# Mutating a minibinder against a xylose isomerase-like TIM barrel protein

The target was a bacterial xylose isomerase-like TIM barrel domain-containing protein.

Target sequence: MRETIRLAEQWDIPNIIVFSGNRQGLEDRQGAEIAAEGLARLTRTAEDAGVTLIMELLNSKIDHKDYQCDRTAWGIEVCKMVNSPRVRLLYDIYHMQIMEGDIIRTINENHHYFAHYHTAGNPGRHELDENQEIQYPAIMRALLHTGYQGFVGQEFIPLGDPVAGLKQAFDLCNVSLEPELENV

Starting binder sequence: MRFIFSLESLKGNDEDLEEYFKEFKENDESALEFFAELAEYLGADEYKAFKDDDGRFYGLFERRN

A model of the two together, with the target as the first chain:
């Protein structure tokens, strides 16, 4: 972990993704205390390097059975326990659609705990096309309204041409704060 | 909006991209040219490409509205 932090600083990468691991029978509070203790050991190094450790929210329903950080509230509790501005969450919209839904409200209420976002289509984790259910333009506008100036990562599994899928996602997510006026 | 991805996340089963990906790990200039062409295709106003310690390439793209 600490070697990864130093590399991120060297390349001006502001975030390093970390993972909670699996529950393996731990209760939520006990798991949160263990995760917070582990992350707390890294806060000095992360703060000195100017990078943020972002624990990724993943779905445990389909893709990551037994993964512990599969609820926004649990991840936030870990961040509160660590109490460092350099420990935040990666809010993965695809994964949290599967586990929780209610995406825009969750972002509006908790955005100060989210330092990075990922996208993909659901179901299937494919392109952001007309066959997937997540309303990305509205979500991205909500992100802008929170003042978010970070990155949005693309993580879909291509069914078609990967570059065309990337452009599709880029065009769909690159919204503005003001309603599209067509002439601006 | 700043948009980021890694080439490895888009690999899938595309043989042409797989071959470019292999070449990029051996030739930084080829990777940088690919990201420059991609930025133009996306209509990005700004882009940045970088490589991690394992040789993975990432692209950041931004287009002003």
């Amino acid at each position: 972990m600490r070697e990864t932090i130093r590399l991120a600083e060297q390349w001006d990468i502001p975030n390093i993704i970390v993972f909670s691991g699996n529950r393996q029978g731990l209760e939520d509070r006990q798991g949160a205390e263990i995760a917070a203790e582990g992350l707390a050991r890294l806060t000095r190094t992360a703060e000195d390097a100017g990078v943020t450790l972002i624990m990724e929210l993943l779905n445990s329903k389909i893709d990551h059975k037994d993964y512990q950080c599969d609820r926004t509230a649990w991840g936030i509790e870990v961040c509160k326990m660590v109490n460092s501005p350099r420990v935040r969450l990666l809010y993965d919209i695809y994964h949290m659609q599967i586990m929780e839904g209610d995406i825009i409200r969750t972002i509006n209420e908790n955005h100060h705990y989210f330092a990075h976002y990922h996208t993909a289509g659901n179901p299937g984790r494919h392109e952001l096309d007309e066959n997937q259910e997540i309303q990305y333009p509205a979500i991205m506008r909500a992100l802008l309204h929170t003042g978010y100036q970070g990155f949005v990562g693309q993580e879909f599994i291509p069914l078609g041409d990967p570059v065309a899928g990337l452009k599709q996602a880029f065009d769909l997510c690159n919204v503005s704060l003001e309603p599209e006026l067509e002439n601006v | 909006m700043r948009f980021i991805f890694s080439l490895e996340s888009l690999k899938g089963n595309d043989e042409d991209l797989e071959e470019y990906f292999k070449e990029f790990k051996e030739n930084d200039e080829s990777a940088l040219e690919f990201f420059a062409e991609l930025a133009e295709y996306l209509g990005a106003d700004e882009y940045k490409a970088f490589k991690d310690d394992d040789g993975r390439f990432y692209g950041l793209f931004e287009r002003r509205n």

All structures were computer models, and the effects on binding were predicted from them rather than measured.

## Strand 2 and the adjoining loop

Round 1 changed binder Asp52 and Asp53 to Ile, with the starting design as the reference. Asp52, in strand 2, had no steady target contact, while Asp53, in the following loop, lay against target Leu7. Once both mutations were in place, the binder was predicted to bind far more loosely, and they were dropped. The variant could not be placed reliably on the target. Replacing two charges with greasy, branched side chains may have upset the turn.

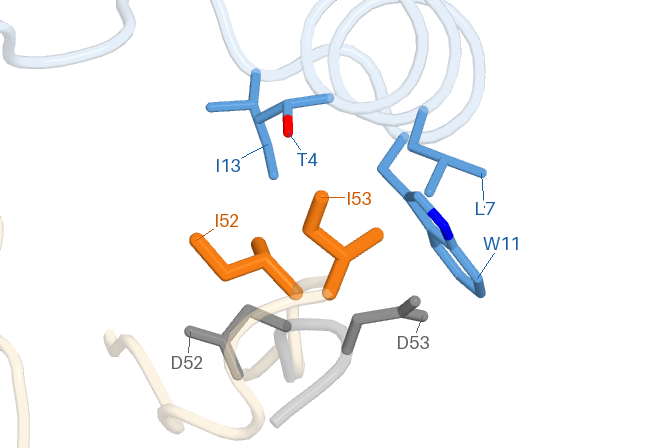
Binder Asp52 to Ile and Asp53 to Ile, with old side chains in gray, new ones in orange, and target Thr4, Leu7, Trp11 and Ile13 in blue. Dashes in these pictures mark polar contacts in a single prediction; the discussion ignores those that don't recur across predictions.

## Strands 1 and 3 and their surroundings

Round 2 combined binder Arg2 to Lys with Arg63 to Val. Arg2, in strand 1, paired its backbone with target Val152, hydrogen-bonded to the Gln149 backbone and touched Gly150 and Phe151. Arg63, in strand 3, rested on target Phe170, formed a salt bridge with Asp171 and a backbone hydrogen bond to Asn174, and sat near the like-charged Lys167. The variant was predicted to bind worse and was set aside. Its placement was uncertain, so the lost salt bridge was only a possible cause.

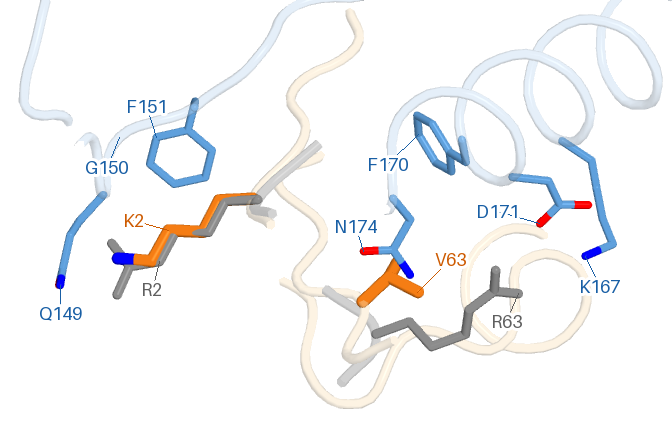
Binder Arg2 to Lys and Arg63 to Val, with target Gln149, Phe151, Lys167, Phe170 and Asp171.

Round 3 changed binder Arg2 to Glu and Leu17 to Lys. Arg2 lay along target Gln149 to Val152, and Leu17, in helix 1, touched target Pro162. Incorporating the pair sharply reduced predicted affinity, and the reference stood. No dependable arrangement emerged. Lysine probably suited the nonpolar proline ring poorly, though the charge reversal at position 2 could also have contributed.

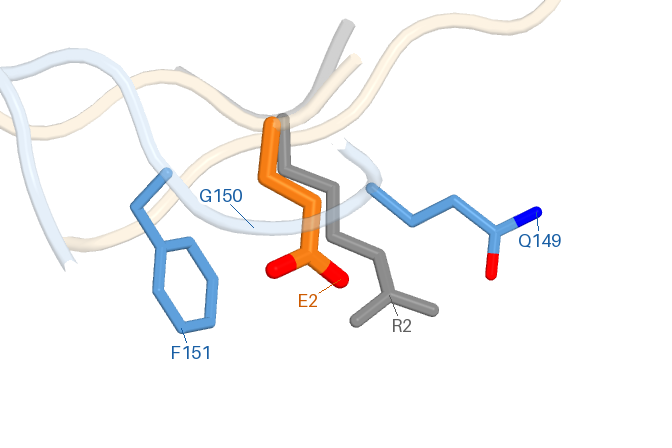
Binder Arg2 to Glu beside target Gln149, Gly150 and Phe151.

Round 4 changed binder Phe3 to Leu and Arg63 to Asn. Phe3, in strand 1, sat among target Val152, Gln154, Ala169 and Phe170, while Arg63 met target Phe170 and Asp171. For this variant, the computed strength of binding shrank, and it was discarded. The binder's position was unresolved. Leucine may have underfilled the space between the target's strand and helix, but the salt bridge was removed at the same time.

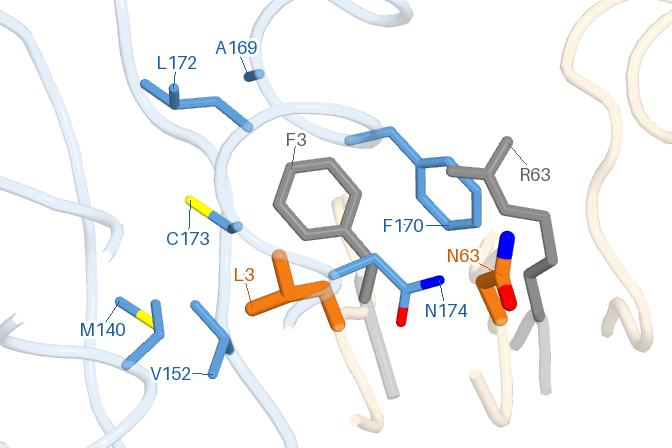
Binder Phe3 to Leu and Arg63 to Asn, laid onto the earlier design's pose, with target Val152, Ala169, Phe170 and Asn174.

Round 5 changed binder Lys48 to Arg in strand 2, where the lysine only grazed target Trp11 and Asp12. With arginine in place, the binder was predicted to bind about as before, and the reference was retained. Arg48 just brushed target Asp12, so preserving the charge at this marginal contact apparently changed little.

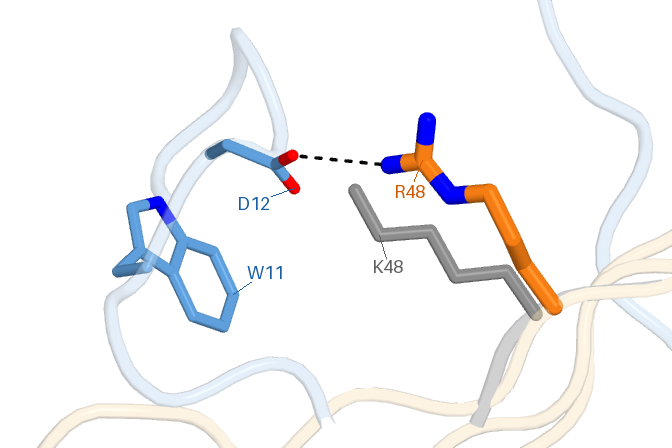
Binder Lys48 to Arg near target Trp11 and Asp12.

Round 6 tested binder Arg2 to Lys alone, at the contact with target Gln149 to Val152. The variant was predicted to bind about as well and was not carried forward. Lys2 kept the hydrogen bonds to target Gln149 and Val152 and still leaned on Phe151. This suggested that the loss in round 2 involved Arg63 to Val, alone or in combination.

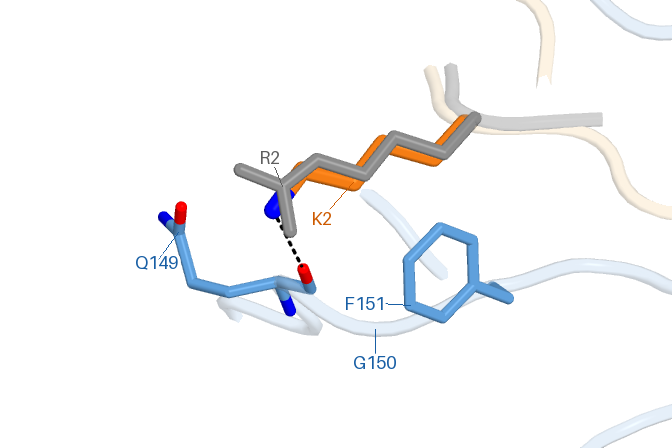
Binder Arg2 to Lys with target Gln149, Gly150 and Phe151.

Round 7 changed binder Phe3 to Lys and Arg63 to Ser, replacing two residues that touched target Phe170. Incorporating them greatly reduced modelled affinity, and neither was kept. There was no trustworthy complex to inspect. Burying a charge in the largely nonpolar site of Phe3 was a likely cost, possibly compounded by the shorter side chain at position 63.

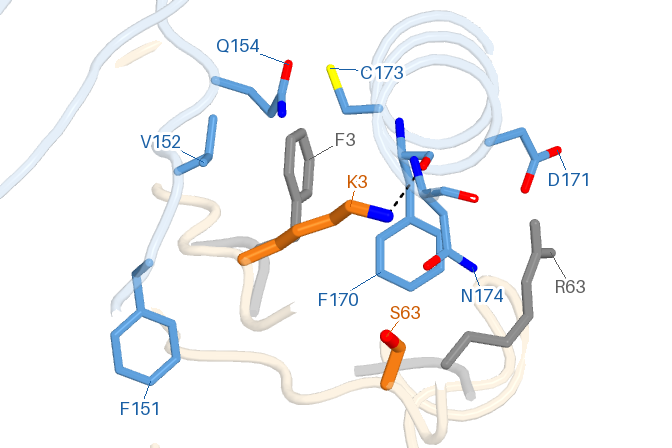
Binder Phe3 to Lys and Arg63 to Ser among target Val152, Gln154, Phe170, Asp171 and Asn174.

## The binder's helices and a neighboring loop

Round 8 changed binder Ala44, a loop residue without a steady target contact, to Arg. The predicted strength of binding shrank markedly, so alanine stayed. The variant had no well-defined placement, and the contacts did not explain the loss.

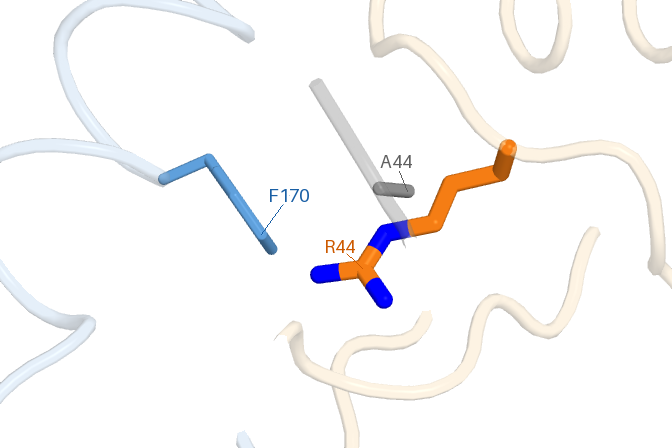
Binder Ala44 to Arg, shown with target Phe170.

Round 9 changed binder Tyr20 to Arg in helix 1 and Leu42 to Met in helix 2. Tyr20 made no lasting target contact, while Leu42 touched target Lys167 and Phe170. Once both were introduced, the binder was predicted to bind more tightly, and it became the reference. Met42 kept those contacts and reached target Leu166, binder Leu38 gained target Val163, and Arg20 had no steady partner. Flexible methionine may have fitted the target helix better, although neither mutation was tested alone.

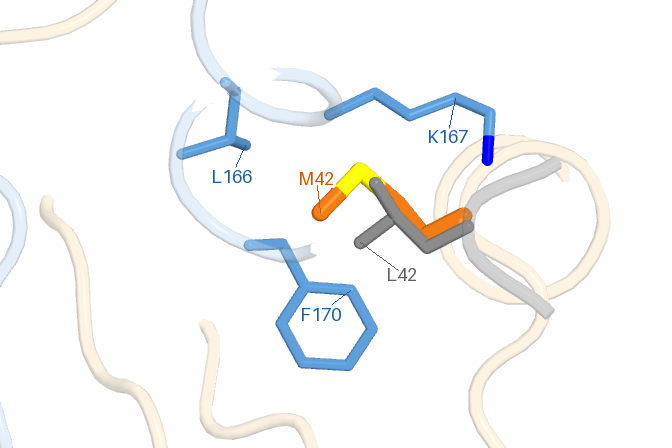
Binder Leu42 to Met with target Leu166, Lys167 and Phe170.

Round 10 paired binder Arg2 to Lys with Leu17 to Phe. Arg2 contacted target Gln149, Phe151 and Val152, and Leu17 touched target Pro162. The variant was predicted to bind better, and both mutations were carried forward. Lys2 held target Phe151 and Val152 but lacked the Gln149 bond in this model. Phe17 stayed on target Pro162, binder Phe34 picked up target Val163, and binder Asp14 came near the like-charged target Asp161. Since Lys2 had been neutral earlier, an aromatic ring against proline was the likelier source of the gain, though it was not isolated here.

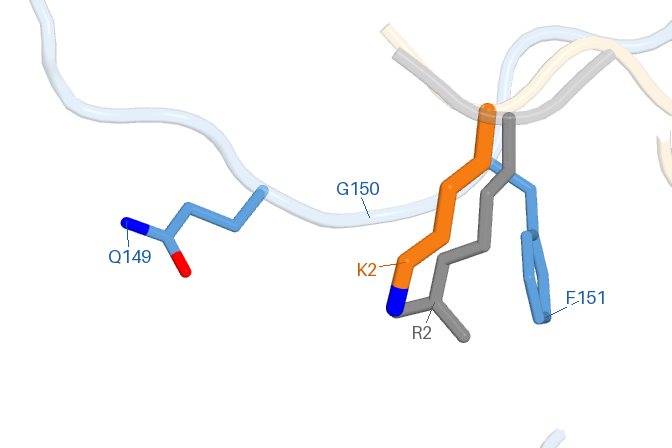
Binder Arg2 to Lys alongside target Gln149, Gly150 and Phe151.

## The paired strands and target Pro162

Round 11 changed binder Ile4 to Glu. Ile4, in strand 1, touched target Phe151 and paired its backbone with Val152 and Gln154. Incorporating glutamate boosted predicted affinity, giving a new reference. Glu4 kept these contacts but lay near the like-charged target Glu155. Binder Arg63 gained packing against target Asn174, while binder Leu38 lost target Leu166 and binder Phe50 lost target Trp11. These shifts offered no clear explanation for the gain.

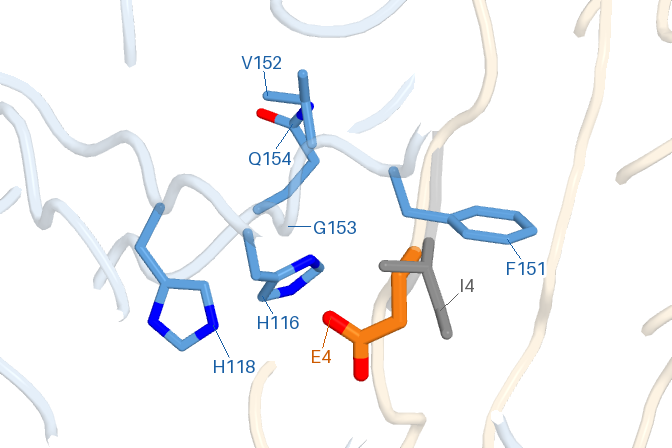
Binder Ile4 to Glu with target His116, His118 and Phe151 through Gln154.

Round 12 changed binder Phe17, which rested on target Pro162, to Ala. For this variant, the computed strength of binding fell steeply, and Phe17 was retained. No reliable binding geometry was found. A methyl group was probably too small to cover the proline or to support helix 1 within the binder.

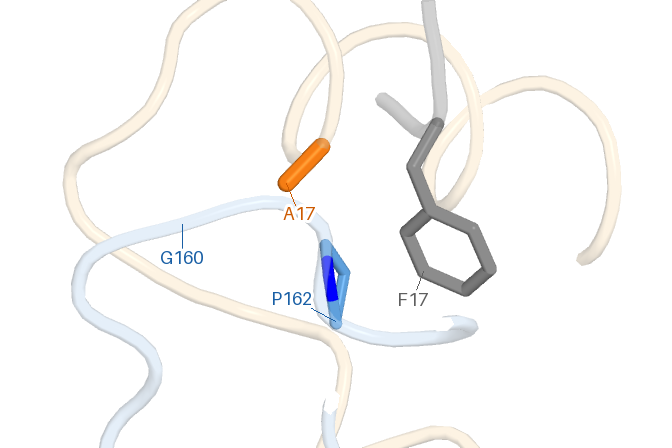
Binder Phe17 to Ala near target Gly160 and Pro162.

Round 13 changed binder Glu4 to Trp and Asp14 to Asn. Glu4 ran along target Phe151, Val152 and Gln154, close to Glu155, and the loop residue Asp14 touched target Pro162 near Asp161. With both mutations made, the binder was predicted to bind far more loosely, and the reference stood. Trp4 kept the backbone pairing and contacted target His116, His118, Phe151 and Gly153, while Asn14 remained on target Pro162. Added packing and less charge repulsion did not account for a loss, but the bulky indole may have strained the paired strands.

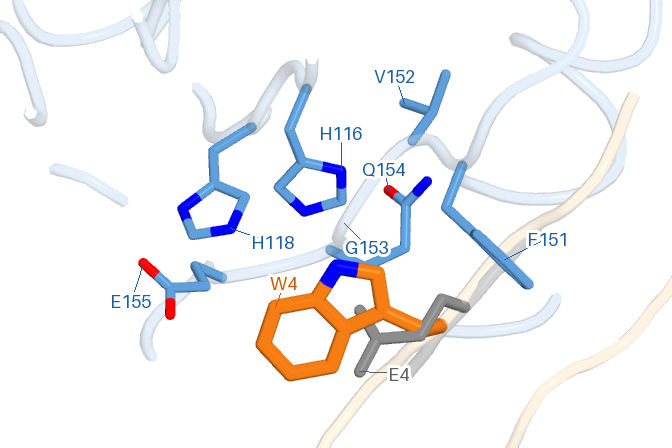
Binder Glu4 to Trp with target His116, His118 and Phe151 through Glu155.

## Around target Phe170

Round 14 tested binder Arg63 to Val alone. Arg63 lay against target Phe170 and Asn174, salt-bridged to Asp171 and sat near Lys167. The variant was predicted to bind better and became the reference. Val63 touched only target Phe170, but binder Phe3 gained target Val152, binder Phe5 gained target Phe170, and binder Lys48 hydrogen-bonded to the backbone of target Asp12. Valine favors strands and carries no charge to repel target Lys167, which may have let the sheet settle. The contrast with round 2 suggested that this benefit depended on mutations adopted since.

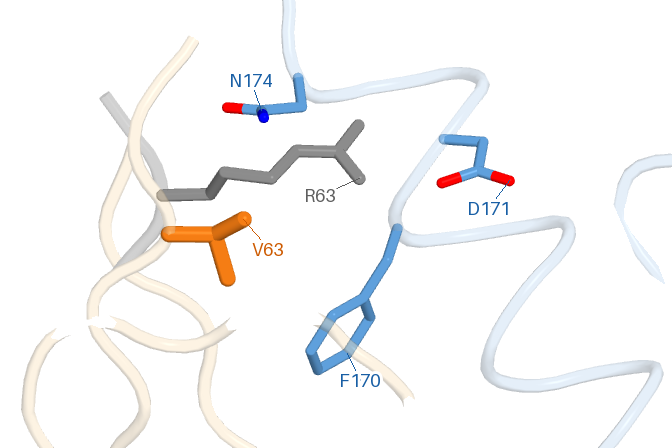
Binder Arg63 to Val with target Phe170, Asp171 and Asn174.

Round 15 changed binder Glu4 and Phe5 to Lys. Glu4 paired with the target strand and touched its Phe151 and Gly153, while neighboring Phe5 lay on target Leu166 and Phe170. Incorporating the lysines cut predicted affinity severely, and both were dropped. The complex could not be modelled with confidence. Placing a charge on the nonpolar helix face probably outweighed any attraction between Lys4 and target Glu155.

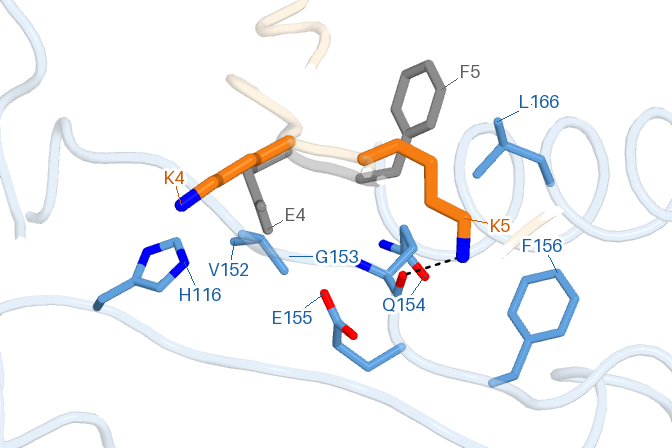
Binder Glu4 to Lys and Phe5 to Lys with target Val152, Gln154, Glu155, Phe156 and Leu166.

## The target loops at Asp12 and Gln149

Round 16 combined binder Asp16 to Leu with Lys48 to Arg. Asp16, in helix 1, had no steady target partner, and Lys48 hydrogen-bonded to the backbones of target Trp11 and Asp12. For this variant, the modelled strength of binding shrank, and it was set aside. Arg48 kept those bonds and Leu16 gained no contact, so the interface did not reveal the cause.

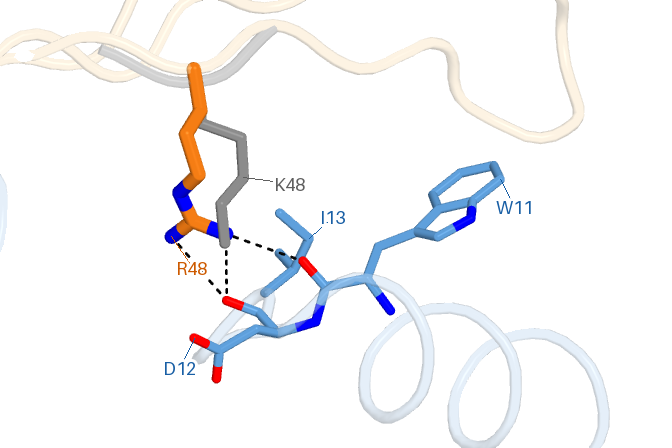
Binder Lys48 to Arg with target Trp11, Asp12 and Ile13.

Round 17 tested binder Lys48 to Arg alone, at the same backbone contacts with target Trp11 and Asp12. Once it was introduced, the binder was expected to bind much as before, and Lys48 stayed. Arginine made the same hydrogen bonds. This pointed to Asp16 to Leu as the liability in round 16, perhaps because aspartate helped stabilize the start of helix 1.

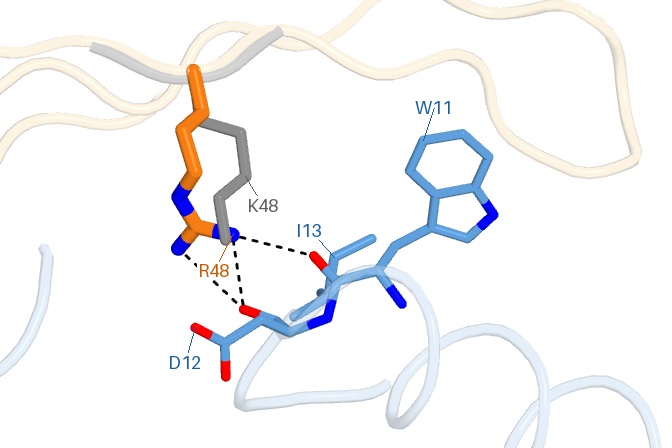
Binder Lys48 to Arg beside target Trp11, Asp12 and Ile13.

Round 18 changed binder Lys2 to Trp. Lys2 hydrogen-bonded to the backbones of target Gln149 and Val152 and touched Gly150 and Phe151. The variant was predicted to bind far worse and was discarded. Trp2 kept target Phe151 and Val152 but traded the Gln149 bond for backbone pairing with Gly150. Binder Met1 left target Asn174 and gained Leu143 and Tyr148, while binder Phe3 exchanged target Val152 for Gln154. The large ring appeared to have displaced the start of strand 1.

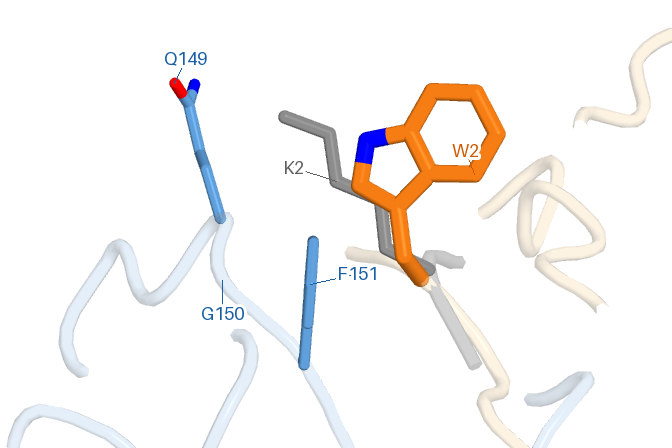
Binder Lys2 to Trp with target Gln149, Gly150 and Phe151.

## What the target wants from a binder

The best design came from round 14 and carried Arg2 to Lys, Ile4 to Glu, Leu17 to Phe, Tyr20 to Arg, Leu42 to Met and Arg63 to Val. It was predicted to bind far better than the start, with a confidently modelled interface.

Final binder sequence: MKFEFSLESLKGNDEDFEERFKEFKENDESALEFFAELAEYMGADEYKAFKDDDGRFYGLFEVRN

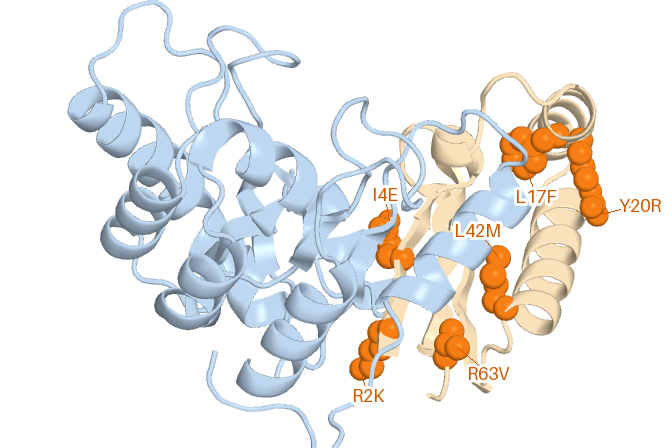
The final complex, with the target in pale blue, the binder in pale orange and the side chains that differ from the start as orange spheres.

The predictions favored a binder strand paired with target Val152 and Gln154 through the backbones of binder positions 2 and 4. Lys or Arg suited position 2, and Glu outperformed Ile at position 4 despite the nearby target Glu155.

They also favored nonpolar cover for the target helix running from Pro162 past Phe170. Binder Phe3, Phe5, Met42, Phe61 and Val63 gathered around target Phe170, while binder Phe34, Leu38 and Tyr41 covered target Val163. Binder position 17 did best with a large nonpolar side chain on target Pro162. At the rim, either Lys or Arg at binder position 48 could bond to the backbone of target Trp11 and Asp12.

The predictions argued against Trp at binder position 2, Ala at 17 and Arg at 44. On evidence from combined mutations only, they also disfavored Lys at 3, 4, 5 or 17, Glu at 2, Leu at 3 or 16, Trp at 4, and Ile at 52 and 53. Giving up the salt bridge to target Asp171 was favored only with valine, and only after other parts of the binder had changed.